The starting design was a 68-residue minibinder against the daunorubicin resistance ATP-binding protein of Thermococcus.

Target: MSGGFKRRLNIAISLLYEPKILILDEPSTGLDVTSRRQLWDLIKGFKVDGKTIILATHYMEEVEALADRIAIINEGRVVAVGTADELKALIGEESIIQVEGILKGVERIREVFPRLIEKSGTLRIHVRNSKEVLSKILELLISVGSEIKAIKVEEPTLEDVFLKLTGRTLDEA

Starting design: RDYPLSREDTRLIAELARNNILVLVPSRGQSPLSPETLRRLAESFPDAAREGNVFIYSRDGPQPLFRR

Predicted starting complex, target first:
Amino acid sequence: MSGGFKRRLNIAISLLYEPKILILDEPSTGLDVTSRRQLWDLIKGFKVDGKTIILATHYMEEVEALADRIAIINEGRVVAVGTADELKALIGEESIIQVEGILKGVERIREVFPRLIEKSGTLRIHVRNSKEVLSKILELLISVGSEIKAIKVEEPTLEDVFLKLTGRTLDEA
Amino acid sequence: RDYPLSREDTRLIAELARNNILVLVPSRGQSPLSPETLRRLAESFPDAAREGNVFIYSRDGPQPLFRR
């Protein structure tokens, strides 16, 4: 029996007690993509039934899939509240430059552009004047041996908002 | 390390969550749902807590906060 099936069964069994309030602490941790989506459908069903759901997660896909409202928490304090769109608007006049490729020397980029998110093969850099700095980013990445597949200005994600509000990425140790 | 939410922030969360899916996005490696925070949340839903209508699923597995 898979862990995802057990997880969904444990949560679904709660319906036998007819709860009005469900508090779910990182409910999709350790599940594969398919199992997470099945759990999300179950949770959405609880909302349709009129239940109140408080869910803690650091998986942005889970936030995007489920949240009516979002509270960003840093060190025991609520630092922002809103819908996904309201929170993304907090990026304001900043631009997000996304670079894709075989990226090397990211720490040199961080020295010049300290607010960035690095994931496998991608780099998201928060800047104010993207037209003026795009060539500098390209030159620096190429000078350290990166192979750039694409570079473009992107719309903000909730992970970008989290970085702006807290100064840290979700994956930063 | 657990960082319990203040009573003020806990009341805010309870108000925002009514008939909604409220998602809490914590800092990396932190839980906003410490035992103290869970107790404070239950205090914000006293009728549901008294009636045993609060269900909690935590990282340590399912557990009732109140009787059941």
């Amino acid at each position: 029996m898979s862990g995802g099936f057990k997880r969904r069964l444990n949560i679904a069994i709660s319906l036998l007690y007819e709860p009005k309030i469900l508090i779910l602490d990182e409910p999709s941790t350790g599940l594969d993509v398919t199992s997470r989506r099945q759990l999300w459908d179950l949770i959405k069903g609880f909302k349709v039934d009129g239940k109140t759901i408080i869910l803690a997660t650091h998986y942005m896909e889970e936030v995007e899939a489920l949240a009516d409202r979002i509270a960003i928490i840093n060190e025991g304090r609520v630092v922002a509240v809103g819908t996904a769109d309201e929170l993304k608007a907090l990026i304001g006049e900043e631009s997000i430059i996304q670079v894709e490729g075989i990226l090397k020397g990211v720490e040199r980029i961080r020295e010049v552009f300290p607010r960035l998110i690095e994931k496998s093969g991608t780099l998201r850099i928060h800047v104010r004047n993207s037209k003026e700095v795009l060539s500098k980013i390209l030159e620096l990445l190429i000078s350290v041996g990166s192979e750039i597949k694409a570079i473009k200005v992107e719309e903000p994600t909730l992970e970008d908002v989290f970085l702006k509000l807290t100064g840290r990425t979700l994956d930063e140790a | 390390r657990d960082y319990p939410l203040s009573r003020e922030d806990t009341r805010l969360i309870a108000e925002l969550a009514r008939n909604n899916i409220l998602v809490l996005v914590p800092s990396r490696g932190q839980s906003p749902l410490s035992p103290e925070t869970l107790r404070r949340l239950a205090e914000s839903f006293p009728d549901a807590a008294r009636e045993g209508n609060v269900f909690i699923y935590s990282r340590d597995g399912p557990q009732p906060l109140f009787r059941r």

The binder's first strand, I21 to V25, made backbone hydrogen bonds with two target strands, I53 to T57 and R69 to I73. Its second strand paired with target I21 and I23, while its first helix lay against target I54, V78 and V81. All structures and binding effects here were computed, not measured.

## Step 1: N20G/P32D/N53S

With N20G/P32D/N53S included, the binder was predicted to outbind the starting design. These loop replacements kept the backbone bonds at positions 20 and 53, and serine added contact with target P19. However, glycine lost target D68, and aspartate traded packing on target A56 and I73 for a like charge near target D25. These mixed contacts did not explain the gain. The variant became the working design.

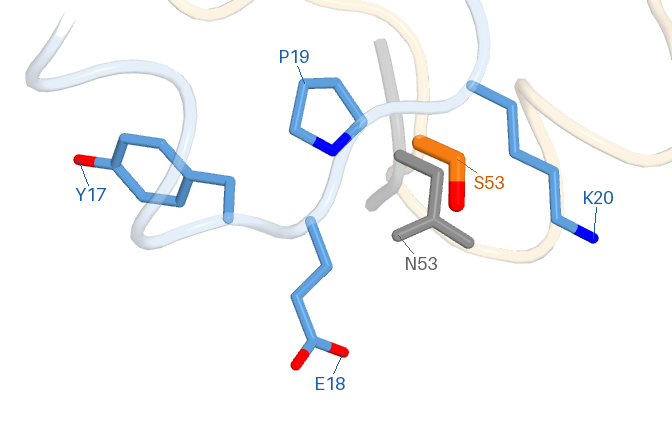
N53S near target P19 and K20, with the old side chain gray, the new one orange and target residues blue. Here and below, any dashes link polar atoms that lie close in one sampled model; the description keeps to bonds found in a majority of the models.

## Step 2: V25L

Next to the working design, the V25L variant was predicted to bind about equally well. At the first strand's end, the longer leucine kept target M60 and exchanged F162 for I70, I72 and L170. The site apparently had room for it, but valine stayed.

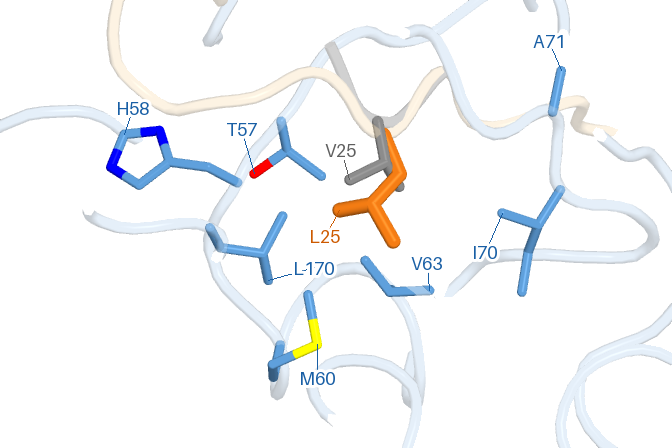
V25L among target M60, I70 and L170.

## Step 3: L5I/F55L/Y57E

The model indicated that L5I/F55L/Y57E left interface strength about unchanged. In the N-terminal loop, isoleucine kept target I73 but lost G76 and R77. On the second strand, leucine added target Y17, while glutamate swapped a hydrogen bond with target R7 for one with S14. Gains and losses may have cancelled, and none of the replacements was kept.

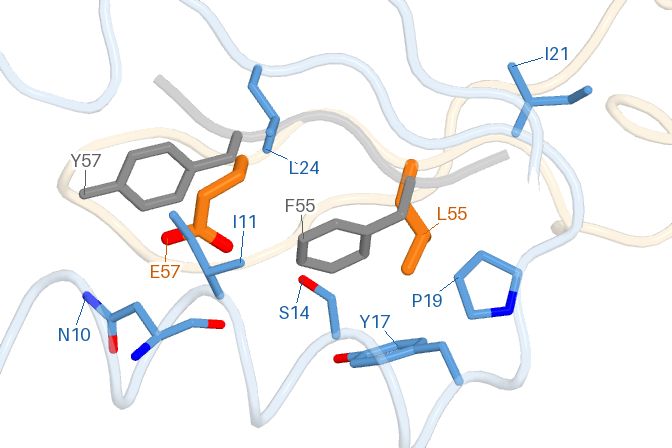
Y57E and F55L near target N10, I11, S14 and Y17.

## Step 4: L5F

As long as it carried L5F, the binder was expected to underperform the working design. Phenylalanine still touched target I73 and G76 but lost R77. The rigid ring probably fitted less well than a branched aliphatic chain, and leucine remained.

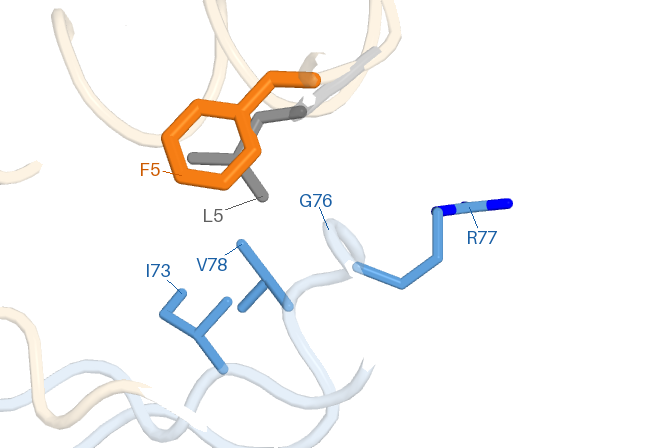
L5F beside target I73, G76 and R77.

## Step 5: P26S

Compared with the working design, the P26S variant had better predicted binding. Just beyond the first strand, proline had contacted target H58. Serine instead touched target I73 and formed a backbone hydrogen bond with T57. Proline lacks an amide hydrogen, so replacing it plausibly extended the strand pairing. P26S joined the working design.

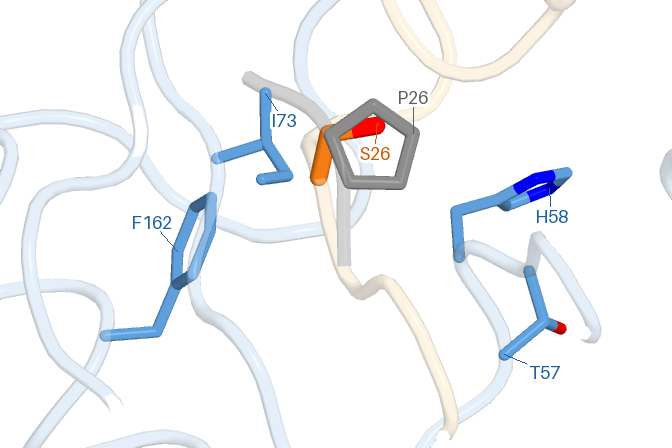
P26S near target T57, H58 and I73.

## Step 6: I21R/V25Y/Q63S

In the model, I21R/V25Y/Q63S weakened the interface. Arginine formed a salt bridge with target D68 but gave up isoleucine's packing on K47 and L66. Tyrosine added target H58, M60 and L158, while position 63 made no lasting contact either way. Charge or bulk on the first strand may have been costly, and the set was dropped.

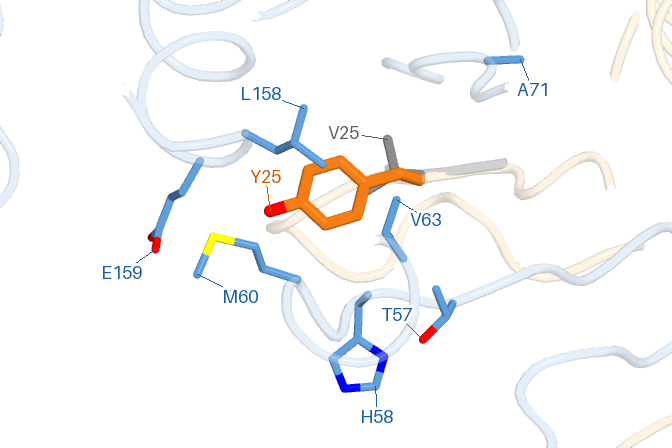
V25Y among target H58, M60, V63 and L158.

## Step 7: F66M

With F66M in place, the binder was predicted to track the working design closely. Near the binder's C-terminus, phenylalanine had rested on target Y17, whereas methionine found no stable partner. That contact seemed dispensable, though the replacement was not adopted.

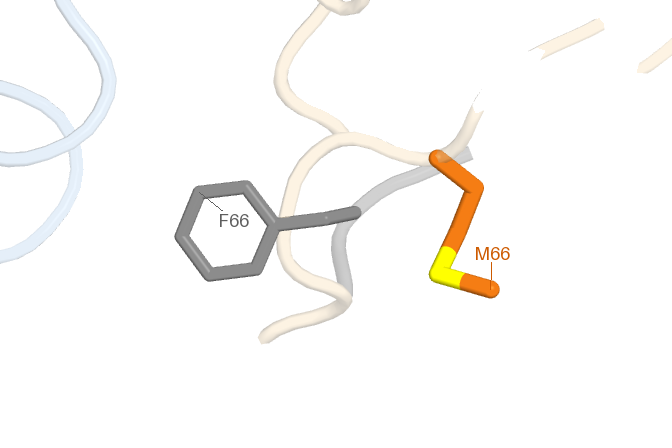
F66M, with the old binder laid onto the new pose and no target residue close enough to draw.

## Step 8: L38M

Beside the working design, the L38M variant showed similar computed binding. Both side chains only grazed target I23 from the second helix, which probably left little to gain or lose. Leucine was retained.

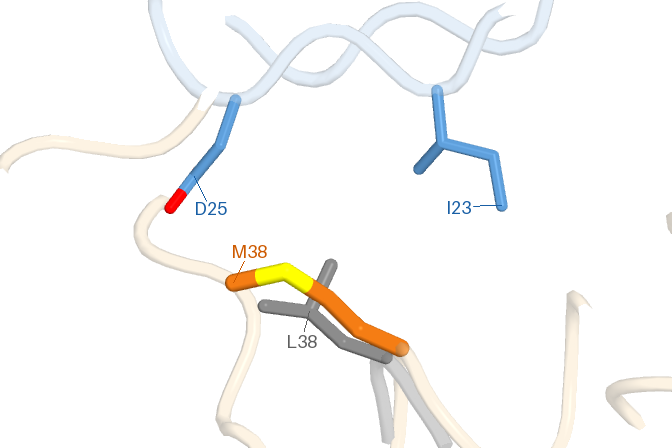
L38M near target I23 and D25.

## Step 9: V23L/V25A/R28Q

According to the model, V23L/V25A/R28Q loosened the interface. On the first strand, leucine added target T57 and E62, but the short alanine lost V63. In the following loop, glutamine lacked arginine's hydrogen bonds to the backbone of target D171 and E172. Either loss could have mattered, and the variant was set aside.

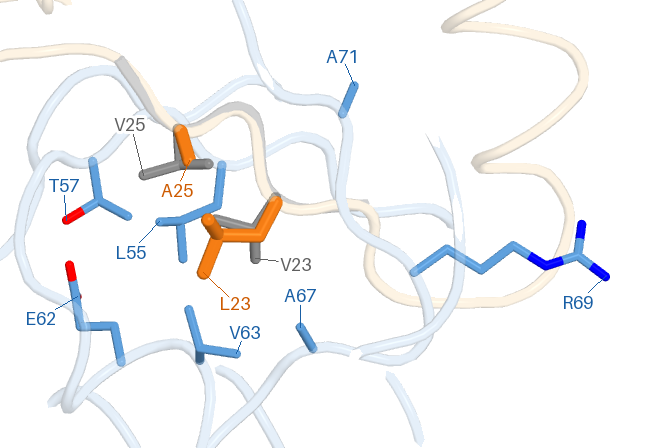
V23L and V25A near target L55, T57, E62 and V63.

## Step 10: Y3R

Carrying Y3R, the binder was expected to roughly match the working design. Near the N-terminus, tyrosine had lain against target E75. Arginine only brushed E75 and G76, forming no salt bridge despite its complementary charge. Tyrosine stayed.

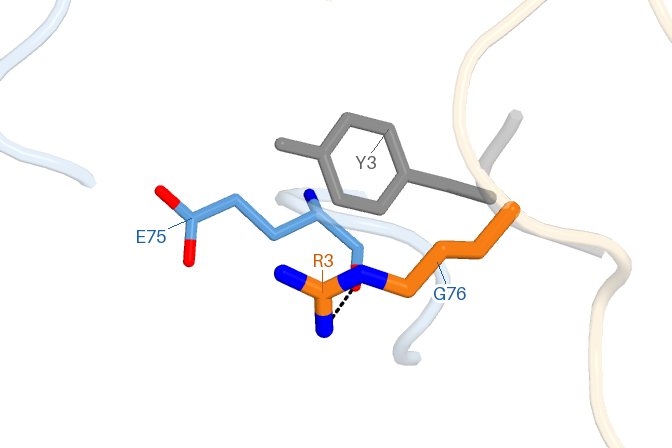
Y3R beside target E75 and G76.

## Step 11: L5D/I21Y/A42E

Relative to the working design, the L5D/I21Y/A42E variant was predicted to bind far worse. The model could not place it reliably, so its contacts were unknown. Aspartate replaced a leucine that had covered target I73, tyrosine enlarged a strand residue nestled against target I53 and L66, and glutamate put charge near target I23. Any of these could have contributed, and all were discarded.

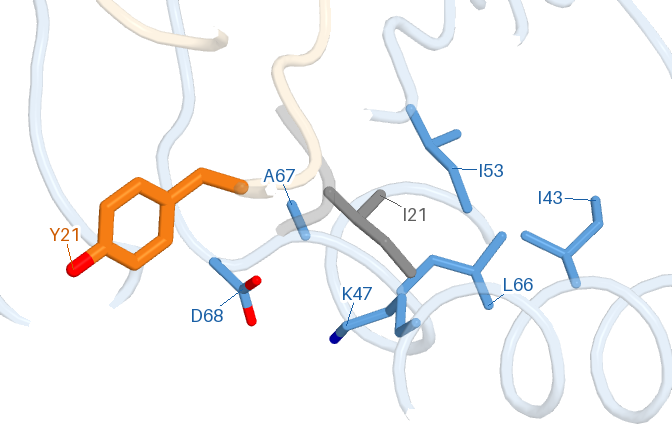
I21Y near target K47, I53 and L66.

## Step 12: D32N/L41G/A42S

The model suggested that D32N/L41G/A42S greatly weakened the interface. Asparagine removed a like charge near target D25 and E26, but both second-helix replacements lost contact with target I23. Glycine also tends to destabilize helices, so the damage may have extended to the fold. The working design stood.

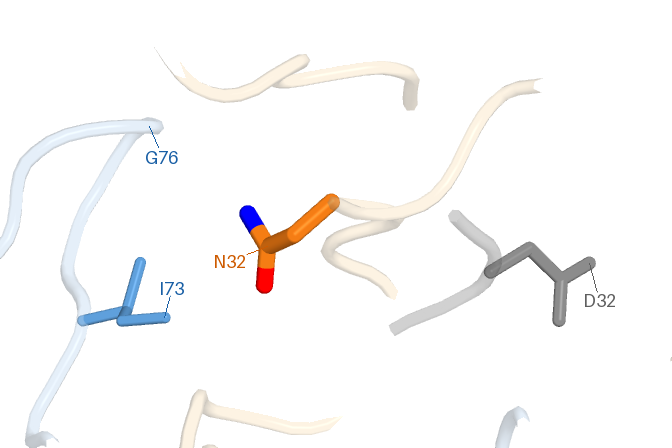
D32N near target I73 and G76, with the old binder laid onto the new pose.

## Step 13: Y3P/V25L/L38I

Provided it included Y3P/V25L/L38I, the binder was predicted to outbind the working design. Proline contacted target G76, and binder D2 took over the contact with E75. Where valine had touched only target V63, leucine also reached T57, H58, I70 and L170. Isoleucine lightly touched target I23 and D25. Fuller packing may have helped, but V25L alone had been neutral before P26S, so no single replacement earned the credit. All three were carried forward.

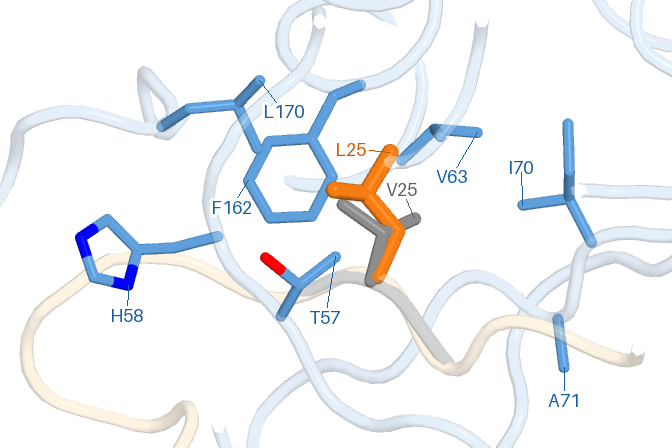
V25L among target T57, H58, V63, I70 and L170.

## Step 14: L22V/L25I/Q30E

Against the working design, the L22V/L25I/Q30E variant had poorer predicted binding. Valine lost target R69, and isoleucine traded target T57 and H58 for M60 and F162. Binder S26 also lost its backbone bond to target T57. These changes along the strand apparently outweighed the new loop salt bridge between glutamate and target R168, and none was kept.

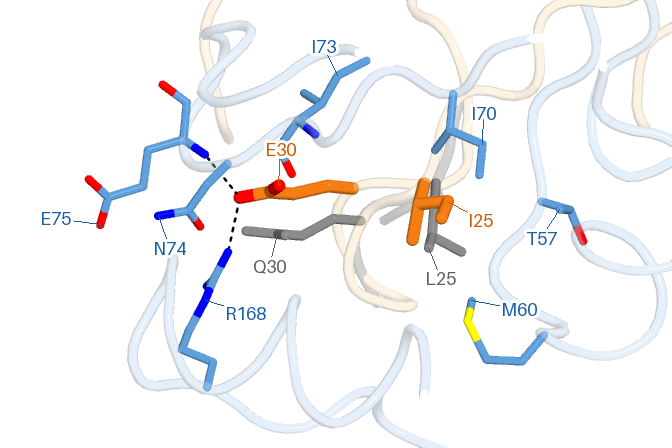
L25I and Q30E near target M60, I70 and R168.

## Step 15: S31R/F45M/F55L

As modelled, S31R/F45M/F55L weakened the interface sharply. Arginine exchanged serine's loop hydrogen bonds to target E26 and H58 for a salt bridge with D25. Methionine lost target T52 and I54, and leucine lost target I11 and P19. F55L had been tolerated within step 3, which pointed to the other replacements or the combination. The set was rejected.

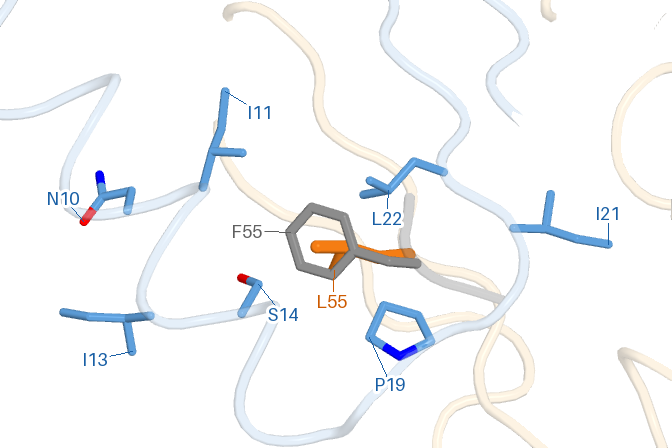
F55L near target I11, S14, P19 and L22.

## Step 16: L5Q

With L5Q present, the binder was expected to fall short of the working design. Glutamine kept target G76 but lost I73 and R77. A polar amide was probably a poor partner for nonpolar I73, so leucine was kept.

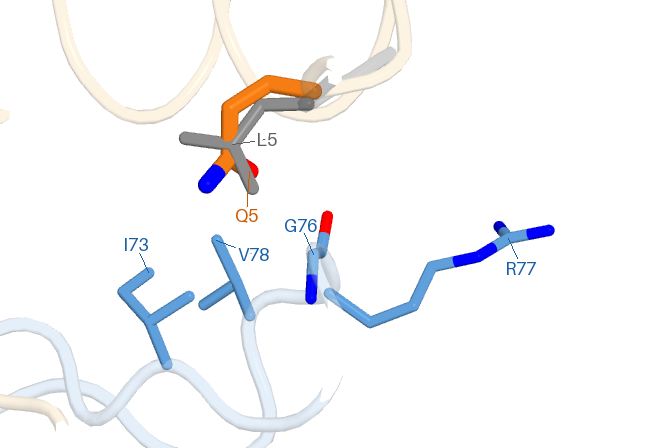
L5Q beside target I73, G76 and R77.

## What the predictions favored

The best design came from step 13 and was predicted to bind far better than the start, with a confidently modelled interface. It carried Y3P/N20G/V25L/P26S/P32D/L38I/N53S.

Final design: RDPPLSREDTRLIAELARNGILVLLSSRGQSDLSPETIRRLAESFPDAAREGSVFIYSRDGPQPLFRR

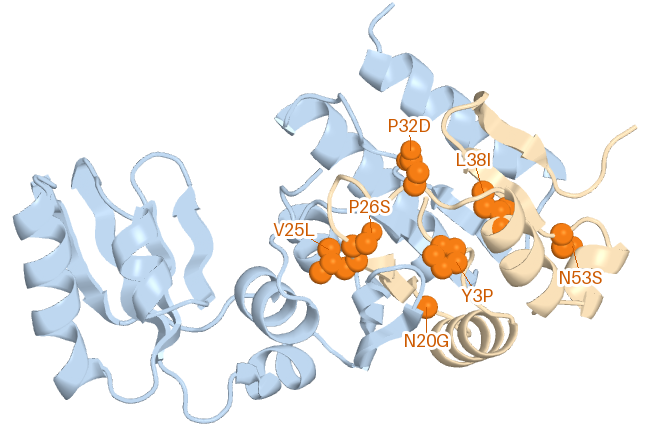
The final complex, with the target pale blue, the binder pale orange and changed side chains as orange spheres.

The predictions favored a binder anchored by backbone pairing, with medium-sized aliphatic side chains at positions 21 to 25 and serine rather than proline at 26. Binder L5 suited target I73, whereas aromatic or polar replacements were predicted to weaken binding. Binder positions 3, 38 and 66 appeared tolerant.

Evidence from combined replacements, though less direct, favored keeping binder R28 and S31 for their hydrogen bonds, L41 against target I23, and F45 over target I21 and I54. It argued against charge or bulk at binder position 21, against stripping side chains from the second helix, and against trading close packing for salt bridges.